Scientist: The target is a bacterial DUF86 domain-containing protein: MFRDKSSLIDILNSCESIERFIRNKSKNDFYNDEMMQEAVIRKIEIIGEASNRVSEDLKNRFPDFPWKKMRAMRNIMIHMYDELELDIVWETANNDIPLLRNRMKEIIPLVEE

The starting binder is a nanobody, numbered sequentially along its chain: EVQLVESGGGLVQPGGSLRLSCAASGFTFSSYAMSWVRQAPGKGLEWIGRIWVTGSTNYNPSLKSLVTISRDNSKNTLYLQMNSLRAEDTATYYCAKHEELLLGSRNPLEDIDYWGQGTTVTVSS

Predicted complex (target, then binder):
Amino acid sequence: MFRDKSSLIDILNSCESIERFIRNKSKNDFYNDEMMQEAVIRKIEIIGEASNRVSEDLKNRFPDFPWKKMRAMRNIMIHMYDELELDIVWETANNDIPLLRNRMKEIIPLVEE
Amino acid sequence: EVQLVESGGGLVQPGGSLRLSCAASGFTFSSYAMSWVRQAPGKGLEWIGRIWVTGSTNYNPSLKSLVTISRDNSKNTLYLQMNSLRAEDTATYYCAKHEELLLGSRNPLEDIDYWGQGTTVTVSS
Repeated sequence: MFRDKSSLIDILNSCESIERFIRNKSKNDFYNDEMMQEAVIRKIEIIGEASNRVSEDLKNRFPDFPWKKMRAMRNIMIHMYDELELDIVWETANNDIPLLRNRMKEIIPLVEE
Repeated sequence: EVQLVESGGGLVQPGGSLRLSCAASGFTFSSYAMSWVRQAPGKGLEWIGRIWVTGSTNYNPSLKSLVTISRDNSKNTLYLQMNSLRAEDTATYYCAKHEELLLGSRNPLEDIDYWGQGTTVTVSS
């Protein structure tokens, strides 16, 4: 039995966690809160690892979806002290994660166990 | 059918300011992140910065204090404000459209799917 649907649900849950962590927070709030940074980064890495468990068959059903970029998310953070890297983490969480959540909500019902 | 048309380039004195515009058509402008990129004569591409659909921005750290990117979704227009211009800011400036999902890509140039033709800025006395 493939674990494709459970992997997609892990992605969705991680997106929802990130959105909850940053709700009503500014970019400046994020820069000044190391615990929030670590929590967001960890959820992004989970998304990347979960996407790596998705079967090639499922990836072929949704070829427009950025599977390669999602897998790369597991390596989002190399250095915690680089301002540009924190910008990338914040913009991923604030701008991309809501779109990814919506795409997961569209895909998950189409996937059989 | 995606078109990006830059304007506002020209000759400017050192220390001067300039605002570039980019008129966008052929796609839903408000749904995509946008970037400015420049290329000095004989040099490679240098990413200037990006503005997200929410209006949040991130910039090349070497340029962060010199530039401001903004957008007007009602006019389908991207802007680049440049201040305190120097001779080394002489370049062709490109408007660029990103793919829908960027997902933490470290090289913003790899996520650009459409480019404008560019507008030339010359900083000289």

Where does it sit?

Colleague: On a mostly helical site, where the target's nonpolar P66, M73, I76, I88 and L99 lie among charged K69, E85, E91 and D96. All structures and binding outcomes here are computed, not measured.

Scientist: What does the first step, L102S/D111W, do?

Colleague: In CDR3, L102 grazes target K69 and D96, and D111 forms a salt bridge with that lysine. Predicted binding is far weaker. No reliable pose emerges; losing the charge pair may contribute.

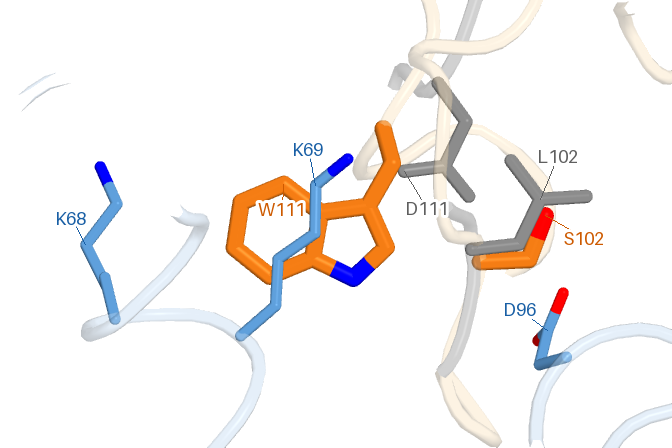
L102S/D111W near target K69 and D96, with old side chains gray, new ones orange and target residues blue. Only one of the repeated predictions is pictured each time, with dashes for its possible hydrogen bonds; some don't hold up in repeat predictions, and the text doesn't count them.

Scientist: And T54A/R106L?

Colleague: T54 in CDR2 hydrogen-bonds to target N95, while R106 in CDR3 pairs with target E85 and bonds to the I76 backbone. Predicted binding is about unchanged, so the parent stays. Both replacements make only glancing contact, but binder S56 gains hydrogen bonds to target K27 and E91, perhaps compensating.

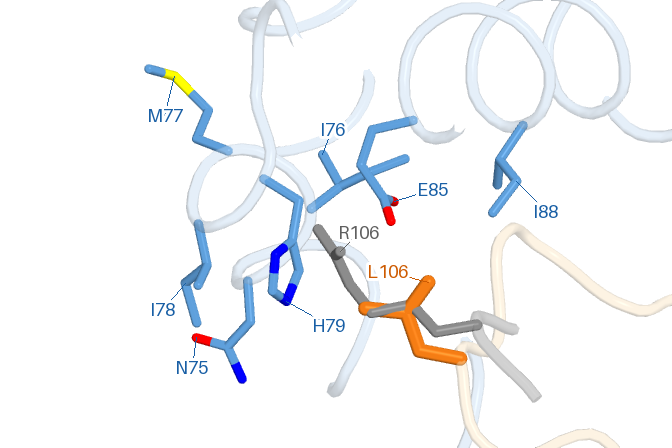
R106L beside target I76, E85 and I88.

Scientist: What about S31D?

Colleague: S31 in CDR1 has no lasting target contact. Expected affinity is much the same, and the edit is dropped. The aspartate finds no partner either.

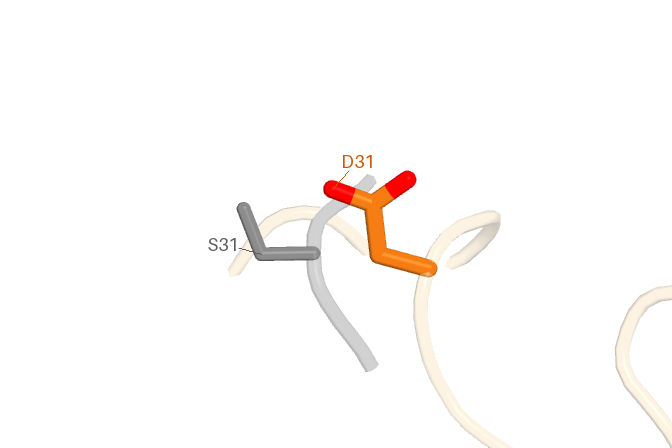
S31D, with no target residue close enough to draw.

Scientist: How does L101F/G104L fare?

Colleague: In CDR3, L101 rests against target P66 and L99, and G104 makes a backbone hydrogen bond to target T92. This design is predicted to bind more tightly and becomes the parent. F101 additionally reaches target L100 and R103, while L104 keeps the backbone bond and nestles among target I44, M73, I76, I88 and V89. Burying more nonpolar surface probably helps, though neither edit can be credited separately.

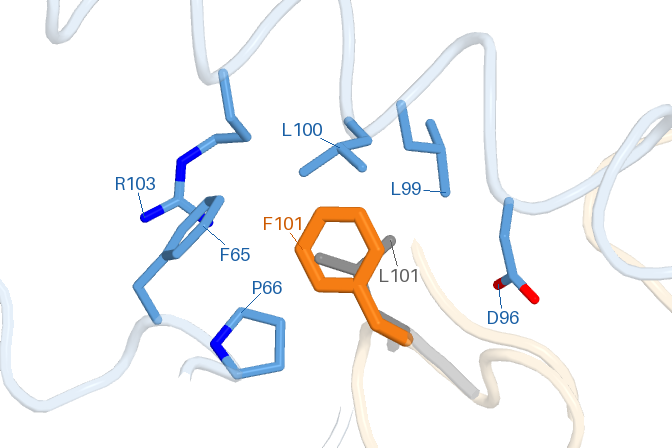
L101F among target P66, L99, L100 and R103.

Scientist: What happens with S56I/L103N?

Colleague: S56 has no stable contact, whereas L103 lies against target P66, K69, M73 and D96. The variant is predicted to bind far worse. The pose shifts, I56 meets target K27 and D87, and N103 makes only faint contact. A polar amide probably suits that largely greasy niche poorly.

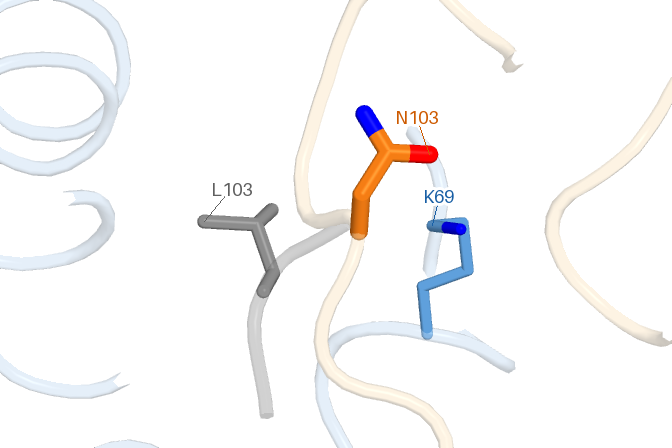
L103N near target K69, with the old binder laid onto the new pose.

Scientist: And S56Y/R106W?

Colleague: S56 is still unengaged; R106 pairs with target E85 and touches H79 and I88. These edits are expected to reduce affinity. Y56 gains contacts with target K27 and E91, while W106 keeps the packing without the salt bridge. That loss was tolerated in T54A/R106L, so the added bulk may matter too.

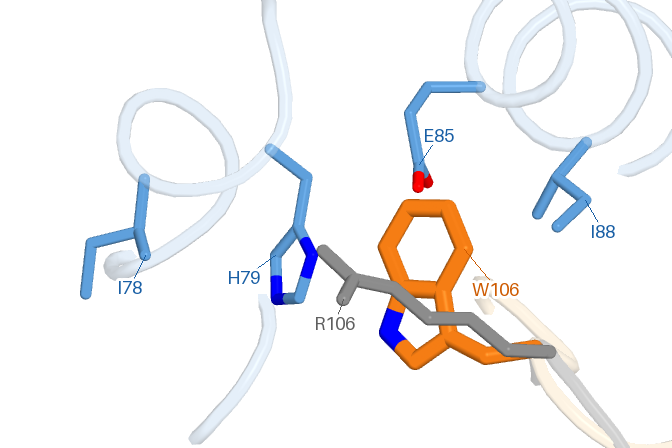
R106W beside target H79, E85 and I88.

Scientist: What does L104H do?

Colleague: L104 occupies the hydrophobic pocket around target M73, I76 and I88. Predicted binding is much weaker. There is no dependable pose, and the likely cause is a rigid, polar ring where an aliphatic chain fitted.

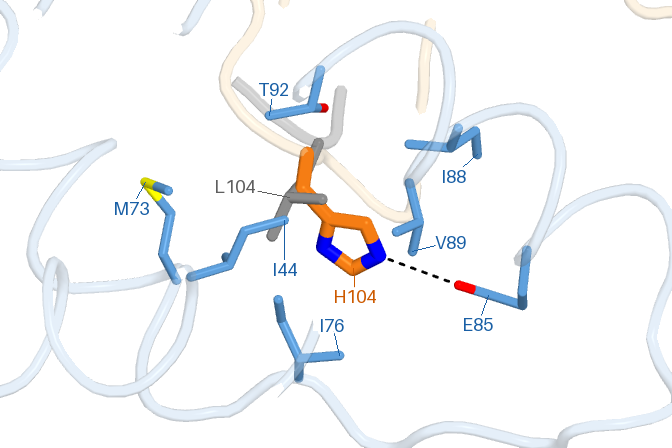
L104H among target M73, I76, I88 and T92.

Scientist: How about W52T/E100R?

Colleague: W52 in CDR2 leans on target E91 and N95, and E100 in CDR3 forms a salt bridge with target R103. The pair is expected to enhance affinity and is carried forward. T52 touches target E91, N94 and N95; binder R50 gains a salt bridge to E91, and binder V53 a backbone bond to N95. The smaller residue may let CDR2 settle closer. R100 sits near the like-charged target R103, which explains no gain, but the edits' effects are not separated.

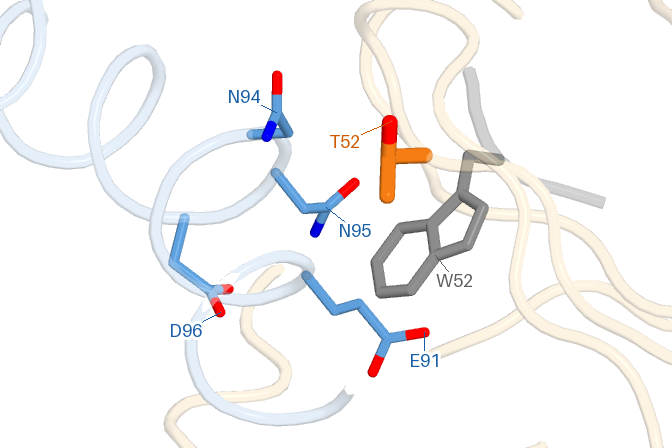
W52T beside target E91, N94 and N95.

Scientist: And V53A/L104P?

Colleague: V53 contacts target N95, and L104 fills its pocket while bonding to target T92. The design is predicted to bind far more weakly. No pose is trustworthy. Proline lacks a backbone NH and restricts the loop, so it could disrupt both bonding and packing.

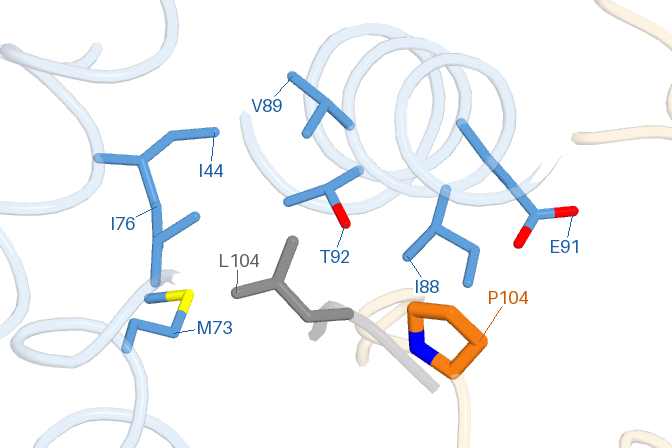
L104P near target M73, I88 and T92, laid onto the earlier design's pose.

Scientist: What comes of L103I?

Colleague: L103 touches target P66, K69 and M73, with a backbone bond to D96. Predicted binding is stronger, making this the parent. I103 keeps the same partners, and binder L104 now reaches target A72. Branching nearer the backbone may seat the loop better.

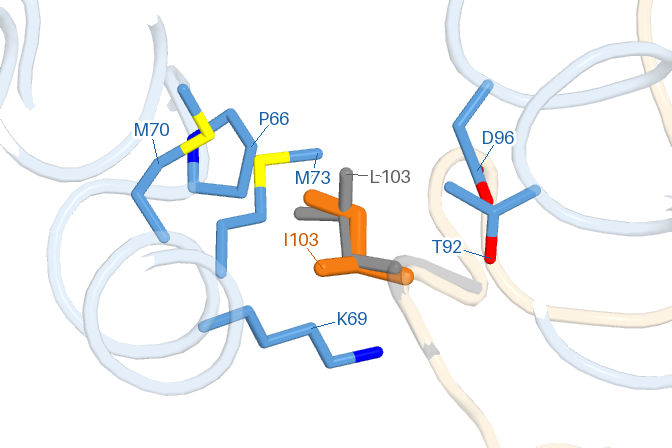
L103I among target P66, K69, M73 and D96.

Scientist: And I103L/S105T?

Colleague: I103 holds those contacts, while S105 skims target E91 and I88. This step is expected to hurt binding greatly. L103 keeps the same partners, T105 hydrogen-bonds to target K69, and binder L104 loses target A72. Undoing the isoleucine probably costs something, but the contacts don't explain so large a drop.

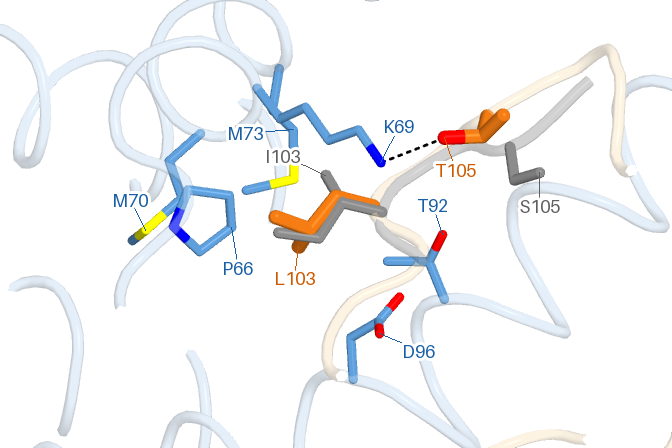
I103L/S105T near target K69, M73 and D96.

Scientist: What about A33L/S56E?

Colleague: A33 in CDR1 brushes target N95; S56 now hydrogen-bonds to target W90 and touches N94. Predicted binding is far weaker. L33 presses on N95 and E56 bonds to N94, but binder V53 and T54 lose hydrogen bonds to those residues. Larger side chains may displace CDR2.

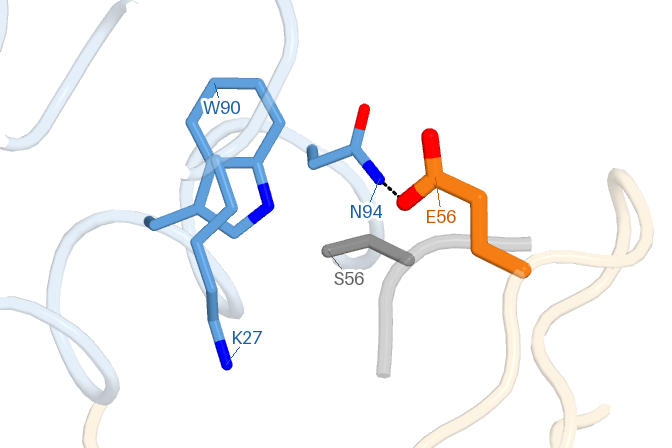
S56E beside target K27, W90 and N94.

Scientist: How does E99Q/F101H turn out?

Colleague: Binder E99 pairs with target K69, and F101 covers target P66, L99 and L100. The variant is predicted to bind much worse. No convincing pose remains, plausibly because a charge pair goes while a nonpolar contact turns polar.

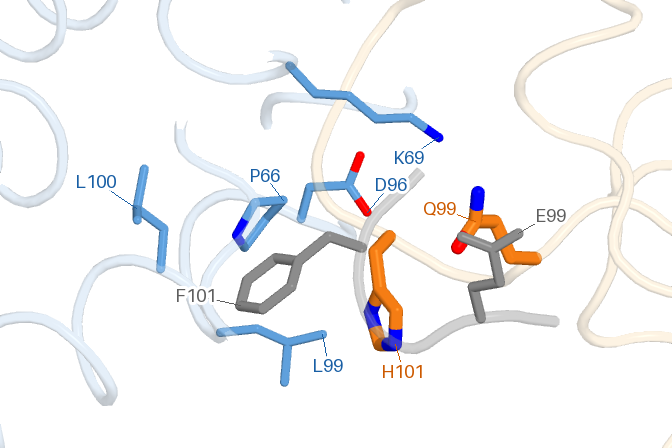
E99Q/F101H near target P66, K69 and L99.

Scientist: And L102R/L104H?

Colleague: L102 now lies against target E91 and N95, with a backbone bond to D96, and L104 sits in its pocket. The edits are expected to reduce affinity sharply. The pose is uncertain. L104H did similar damage alone, so arginine's effect is unclear.

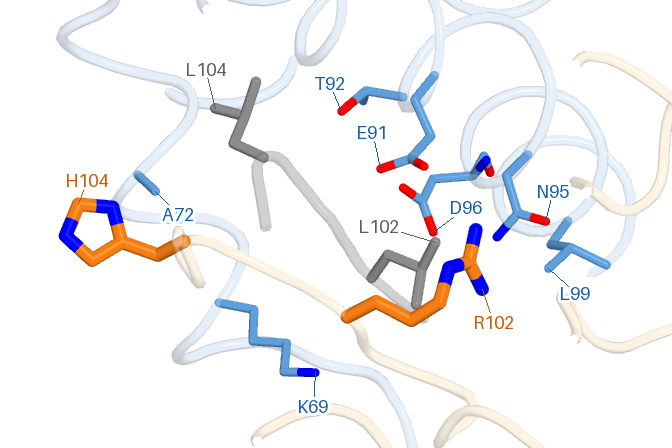
L102R/L104H near target A72, E91 and N95, laid onto the earlier design's pose.

Scientist: What does L104Q/D111N do?

Colleague: L104 contacts target A72, M73, I76 and I88, and D111 pairs with target K69. Predicted binding is much weaker. Q104 bonds to the A72 backbone but loses M73 and I88, while N111 keeps only a hydrogen bond to K69. These bonds apparently cannot replace the lost packing and charge.

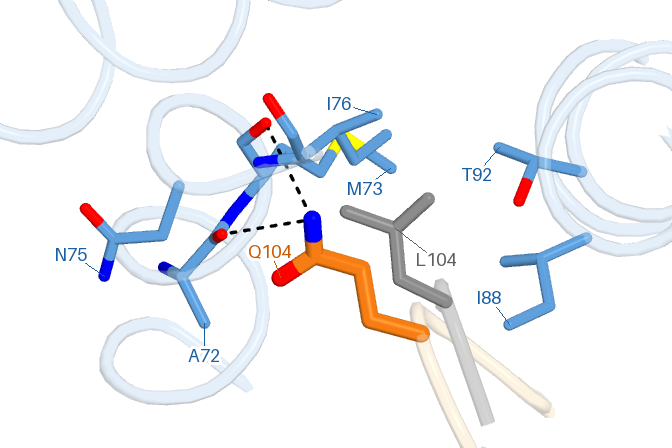
L104Q among target A72, M73, I76 and I88.

Scientist: And F101M?

Colleague: F101 lies over target P66, L99 and L100. The methionine variant is predicted to bind far worse. It keeps those partners, although binder T54 and S56 lose contacts with target N94. A rigid ring may position the binder better, but the local contacts don't explain the drop.

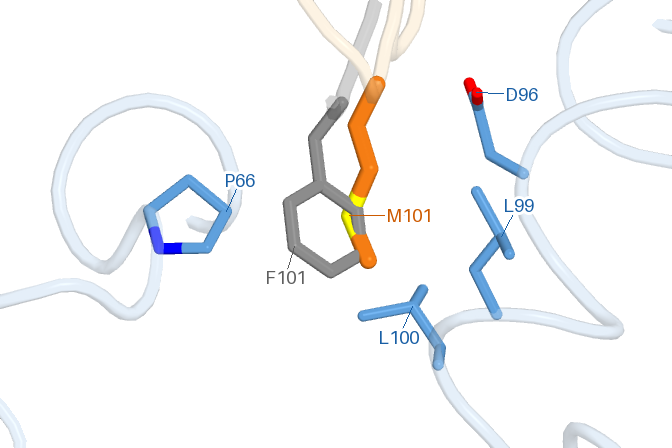
F101M beside target P66, L99 and L100.

Scientist: Which design comes out best?

Colleague: The one carrying W52T/E100R/L101F/L103I/G104L. It has a confidently modelled interface and is predicted to bind far more tightly than the start: EVQLVESGGGLVQPGGSLRLSCAASGFTFSSYAMSWVRQAPGKGLEWIGRITVTGSTNYNPSLKSLVTISRDNSKNTLYLQMNSLRAEDTATYYCAKHERFLILSRNPLEDIDYWGQGTTVTVSS

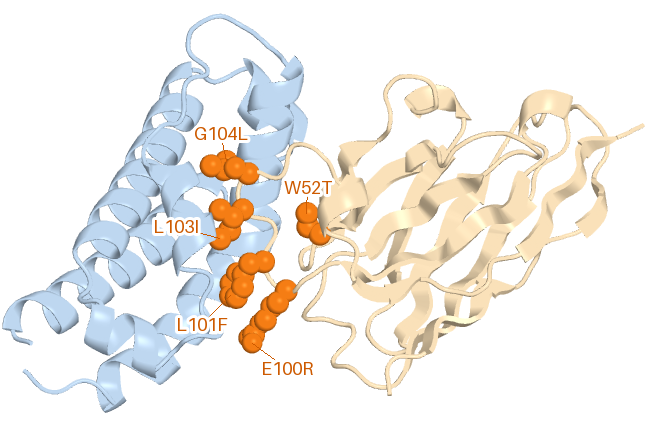
The final complex, target pale blue and binder pale orange, with side chains changed from the start as orange spheres.

Scientist: So what does this target want from a binder?

Colleague: The predictions favor a hydrophobic CDR3 stretch held by backbone hydrogen bonds: aromatic F101 over target P66, L99 and L100, branched I103 against target P66 and M73, and aliphatic L104 among target A72, M73, I76 and I88. Around it, binder E99 and D111 pair with target K69, R50 with target E91, and R106, apparently less essential, with target E85. In CDR2, they favor compact T52, V53, T54 and S56 against target W90, E91, N94 and N95.

They disfavor polar residues at binder positions 101, 103 and 104, methionine at 101, proline at 104, bulk at 56, and removing the acids facing target K69, although most of those warnings rest on paired edits.